# Mutating a minibinder against a hemerythrin-like protein

The target is a hemerythrin-like domain-containing protein from the Bacteroidota/Chlorobiota group.

Target sequence: MNTATGNLEDDHVHILRLIDVMEFITLNKISDVNHLEIIVDIIRNFADGLHHAKEENLFFPFLATKGFSPQEGPVAIMLNEHVQGRNFVKGISDNIILYKNGNKSASVEIYRNMNGYSDLLRNHIAKENNILFRMADNVLSESEHNQLLYRFGEFEKVHYSSSGPKDYIKMIENLVTFYEIQDQASQ

Starting binder sequence: SEEEEEAQFEFAEELIKRLEVQLEEFKDKDALRGQLEALQVFFKKQKPSDKTDAMLEGIEEMLEQLQ

The two are predicted to dock like this:
């Protein structure tokens, strides 16, 4: 069955694979600037620009009509964590620029911000998947799930080409293949 | 991971405290019940402990108030 929470959880699967790549890069101190820039692009246009945007513009406002205040409670906490995630990404991006301009010590800050993002997002996704989205399922009807799914699809058409988010998902998969990241679901 | 499990537990604890306030303000009972029931399922899946038992007891008390 297709649900609004299931759609968002599918995005999380891809985001977690990107986080696997980021953790591999930071652990091994890999300084492939092209790949670092690709990672920032994926975060800004897929994880934040599509997935969190669906949550912030469509899903959370709908939950507000179900008693989930965006000023207090679980939605407020998730929104604050989205802001924290954006701050880590800015830190990554700014330090990539410094690194490219000759400041080799900026790599320390690149990895620190990548680790901060990775830790934040793993905990964030776990809380959404296991707690908030279960709460949402208890208050959303099948019809309301279908309504949200329709709106997610229309949002994707407006913000992406006819391919939707598939280009970014493929970019994640190319990085996973390049670095030979093991499939955690099969382990 | 243990870190993710701890983050989830702390999040759920905080949510219970916030729901207690909403219950006292006479907010929508059906919405509060749905949230409390999801938290009950979450805590029933956790390792037994004094802390988990206290959370489940608090949830049961709030659900009784919503009858």
């Amino acid at each position: 069955m297709n649900t609004a929470t299931g759609n968002l959880e599918d995005d999380h699967v891809h985001i977690l694979r990107l986080i696997d790549v980021m953790e591999f890069i930071t652990l091994n101190k890999i300084s492939d600037v092209n790949h670092l820039e690709i990672i920032v692009d994926i975060i800004r246009n897929f994880a934040d620009g599509l997935h969190h945007a669906k949550e912030e513009n469509l899903f959370f406002p709908f939950l507000a009509t179900k008693g989930f205040s965006p000023q207090e409670g679980p939605v407020a906490i998730m929104l604050n964590e989205h802001v924290q995630g954006r701050n880590f990404v800015k830190g990554i991006s700014d330090n990539i620029i410094l690194y490219k301009n000759g400041n080799k010590s900026a790599s320390v800050e690149i990895y620190r911000n990548m680790n901060g993002y990775s830790d934040l997002l793993r905990n964030h996704i776990a809380k959404e998947n296991n707690i908030l989205f279960r709460m949402a399922d208890n208050v959303l009807s099948e019809s309301e799930h279908n309504q949200l799914l329709y709106r997610f699809g229309e949002f994707e058409k407006v913000h992406y080409s006819s391919s939707g988010p598939k280009d970014y998902i493929k970019m994640i998969e190319n990085l996973v293949t390049f670095y030979e990241i093991q499939d955690q679901a099969s382990q | 991971s243990e870190e993710e499990e701890e983050a989830q537990f702390e999040f759920a604890e905080e949510l219970i405290k916030r729901l207690e306030v909403q219950l006292e303000e006479f907010k929508d009972k059906d919405a509060l019940r749905g949230q409390l029931e999801a938290l009950q399922v979450f805590f029933k899946k956790q390792k037994p402990s004094d802390k988990t038992d206290a959370m489940l007891e608090g949830i049961e008390e709030m659900l009784e108030q919503l009858q």

Every structure and outcome here is a computer prediction, not a measurement.

## F42L

What happens when binder F42, in helix 2, becomes leucine? The mutant ranks far lower than the start. Leucine still touches target I131 and adds R134, but binder G34 loses its backbone hydrogen bond to target N138. The larger aromatic ring may help seat this helix.

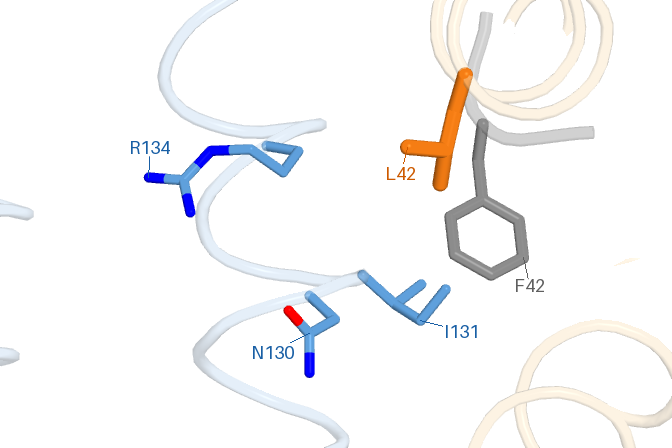
F42L near target N130, I131 and R134, with the old binder laid onto the new pose (old side chain gray, new orange, target blue). Only one of the repeated predictions is pictured each time, with dashes for its possible hydrogen bonds; only those that persist from model to model count as bonds in the text.

## A7F + A38M

How does the binder take larger side chains in both helices 1 and 2? Predicted binding is greatly reduced. The alanines lie against target N123 and against R134 and M135, respectively, while the mutant cannot be placed reliably. Crowding is plausible at either site.

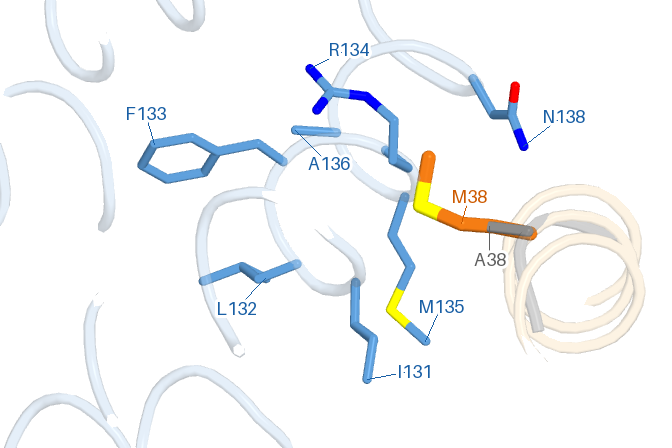
A38M laid onto the earlier pose, near target R134, M135 and N138.

## E4R + A31R

And an arginine in each of those helices? The modelled interaction gets weaker. Binder R31 gains a hydrogen bond to the target's G67 backbone, which alanine only grazes. However, R4 puts a positive charge beside target R122, where glutamate sat, so repulsion may outweigh that gain.

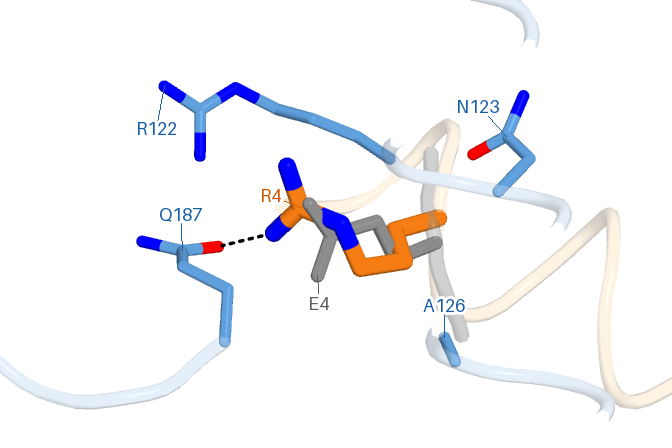
E4R with target R122, N123, A126 and Q187.

## L15I + A38N

What about isoleucine in helix 1 and asparagine in helix 2? This mutant is inferior by the score. Binder I15 keeps target P74 and M135 but loses G73. N38 trades packing on target R134 for a hydrogen bond to its backbone, and binder L39 leaves target M135. Poorer packing may be responsible, through either mutation.

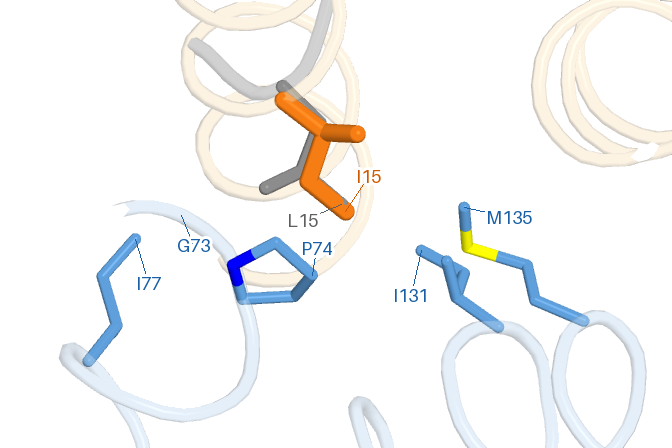
L15I with target G73, P74 and M135.

## A12R

How does arginine fare at binder position 12, in helix 1? It is expected to reduce affinity sharply. It packs against target I131, which alanine only brushes, but binder G34, Q35 and A38 each lose a contact. The long side chain may push helix 2 out of place.

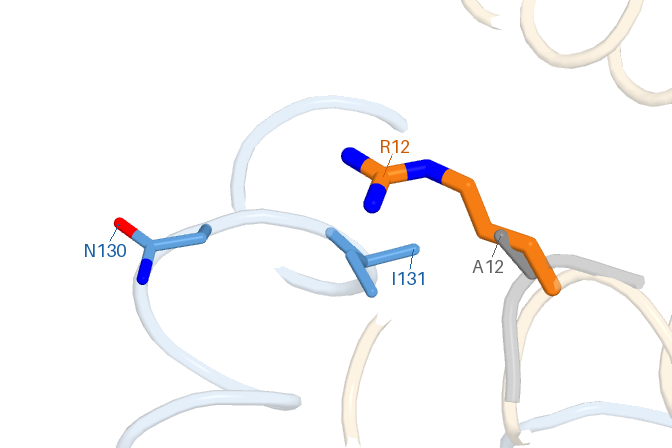
A12R with target N130 and I131.

## Q35R + G58A

What follows from arginine in helix 2 and alanine in helix 3? Predicted binding is improved, and both mutations are carried forward. Binder R35 keeps glutamine's packing on target F68 and M135 and adds a hydrogen bond to the G67 backbone. Position 58 has no lasting target contact either way, though alanine generally stabilizes helices relative to glycine. Either change could contribute.

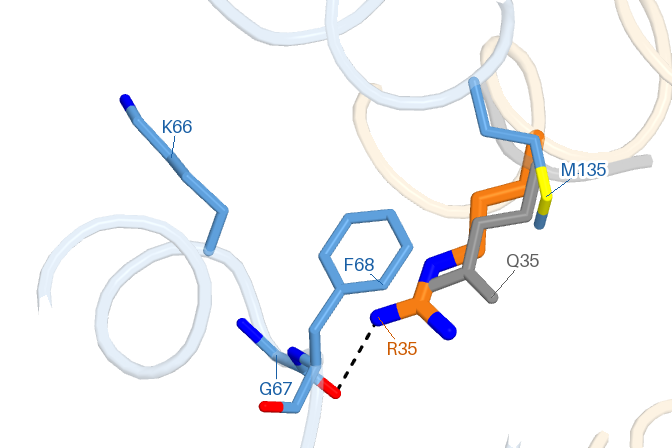
Q35R with target K66, G67, F68 and M135.

## E4A + Q8R

What if helix 1 loses an acid and gains a base? The mutant ranks far below the best design so far, with no dependable pose. Binder E4 normally meets target R122, and Q8 hydrogen-bonds to N130 beside K127. Both mutations make the binder more positive opposite these basic residues, a likely mismatch.

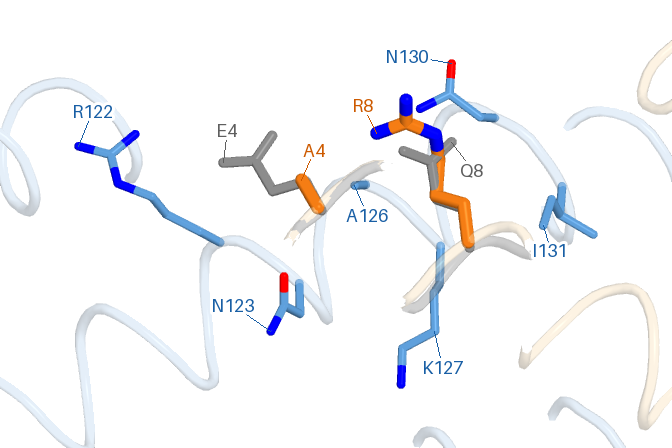
Q8R and E4A with target R122, K127 and N130.

## Q8Y + R18M

How do two less polar side chains do in helix 1? The modelled interaction gets much weaker. Binder Y8 retains glutamine's packing and adds target I131, while M18 keeps G73 and adds I77. Yet the hydrogen bond to target N130 disappears, and it may matter more than the extra packing.

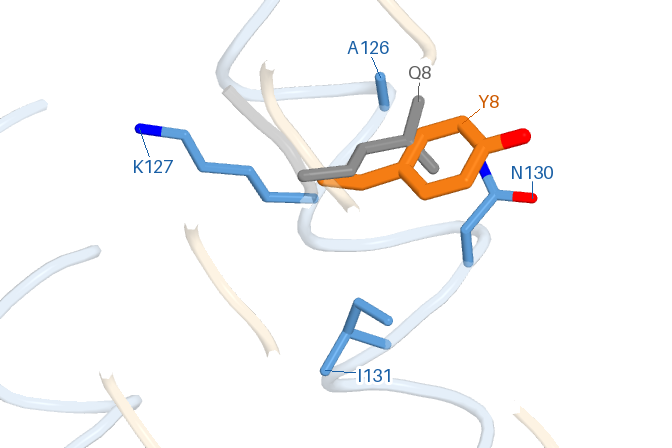
Q8Y with target A126, K127, N130 and I131.

## L15T

What does threonine do at binder position 15? It is expected to enhance affinity, and it joins the best design so far. Like leucine, it rests on target P74 and M135, and now binder A31 and L39 reach target V139 and M135, respectively. Being smaller than leucine or isoleucine, it may let helix 2 settle closer.

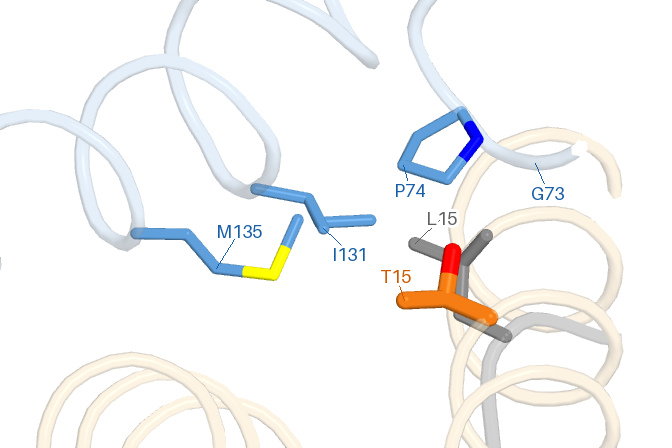
L15T with target G73, P74, I131 and M135.

## F11Y

What difference does one hydroxyl make at binder position 11? Predicted binding falls steeply, and the pose becomes uncertain. Phenylalanine nestles among target P74, I77, M78, K127, I131 and L132. This largely nonpolar pocket probably lacks room or a partner for the hydroxyl.

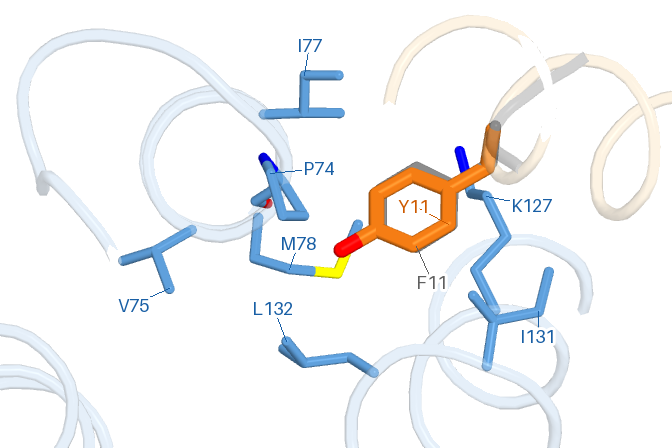
F11Y laid onto the earlier pose, among target P74, I77, M78 and I131.

## Q8D + A12Y

What of aspartate and tyrosine one helical turn apart? The mutant is far inferior by the score and finds no reliable placement. Aspartate is shorter than binder Q8 and may miss its hydrogen bond to target N130, while tyrosine may crowd target I131, which alanine barely reaches.

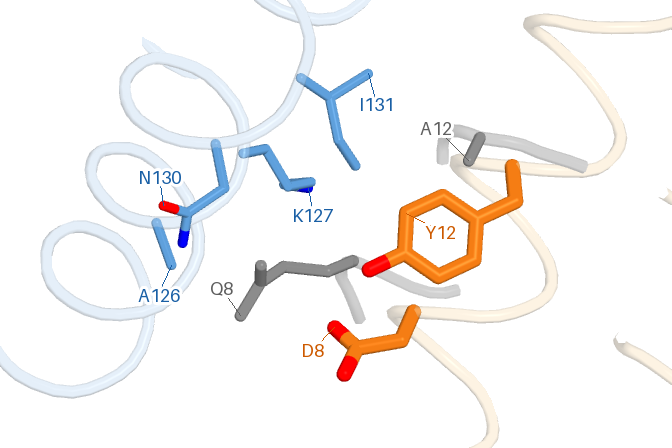
Q8D and A12Y laid onto the earlier pose, near target K127, N130 and I131.

## R18Y

How does tyrosine compare with arginine at binder position 18? It ranks lower. Arginine only skims target E72 and G73, whereas tyrosine packs on both and on P74, and hydrogen-bonds to the backbone of G67 and S69. These gains do not explain the drop, though losing a positive charge near E72 might.

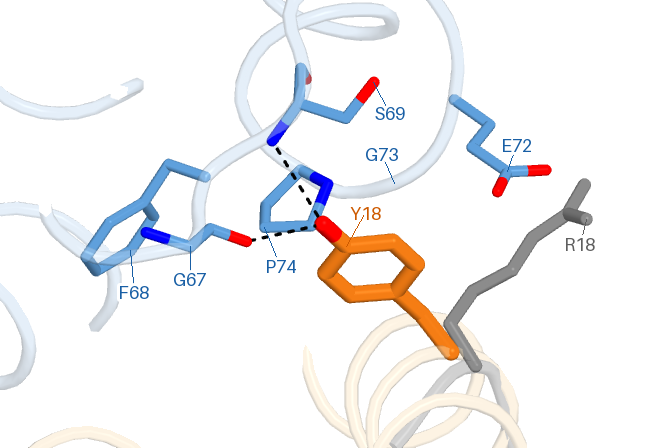
R18Y with target G67, S69, E72, G73 and P74.

## A12L + L39I

What comes of two changes in nonpolar shape, in helices 1 and 2? Predicted binding is much reduced, and the binder sits differently. Binder L12, like alanine, hardly meets target I131, and I39 loses leucine's contact with target M135. Either mutation could disturb the fit.

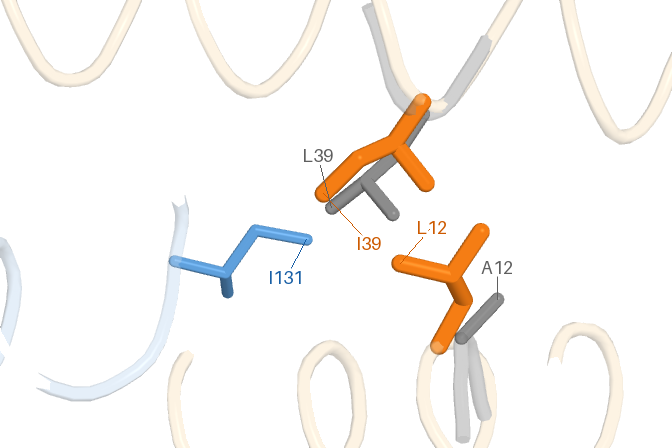
L39I and A12L near target I131, with the old binder laid onto the new pose.

## E4Q

What happens when binder E4 becomes its neutral amide? The modelled interaction weakens. Glutamate lies against target R122, but glutamine only brushes R122 and N123. Since the two are similar in size, charge is the likely difference.

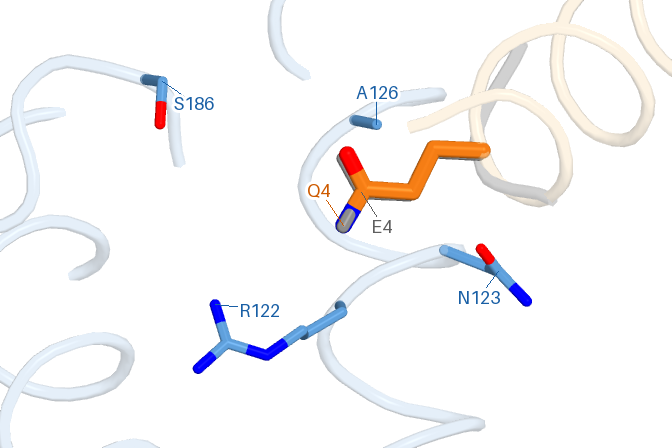
E4Q with target R122, N123 and A126.

## R18Y + Q22K

What if tyrosine at binder position 18 comes with lysine one turn along? The mutant ranks higher, and both mutations are kept. Y18 again packs on target E72, G73 and P74, while K22 forms a salt bridge with E72, which glutamine barely reaches. Because R18Y alone ranks lower, Q22K makes the difference here, perhaps by restoring positive charge. Whether it needs the tyrosine is untested.

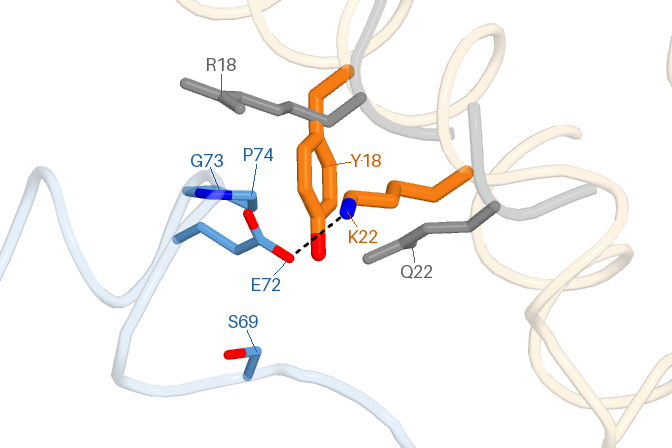
R18Y and Q22K with target S69, E72, G73 and P74.

## What this target wants

The best design overall carries L15T + R18Y + Q22K + Q35R + G58A and ranks far above the start, with a confidently predicted interface.

Final binder sequence: SEEEEEAQFEFAEETIKYLEVKLEEFKDKDALRGRLEALQVFFKKQKPSDKTDAMLEAIEEMLEQLQ

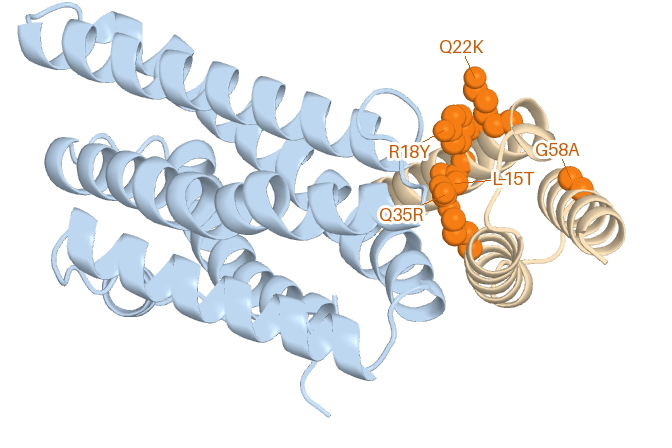
The final complex, with the target pale blue, the binder pale orange and the changed side chains as orange spheres.

The predictions favor a nonpolar center: binder F11 in the pocket around target I77, M78 and I131, F42 on I131, and L39 on M135. Small residues appear to suit the surroundings, with threonine at binder position 15 and alanine at 7, 12 and 38, although 7 and 38 are only tested in paired mutants.

Around that center, they favor matched polar groups: binder E4 by target R122, Q8 bonded to N130, R35 reaching the G67 backbone, and K22, alongside Y18, pairing with E72.

They argue against a hydroxyl on binder F11, leucine at 42, bulk at 12, and losing the acid at 4 or the amide at 8, the last also judged only from pairs. Extra contacts at the mutated residue do not ensure better predicted binding, especially when contacts elsewhere are lost.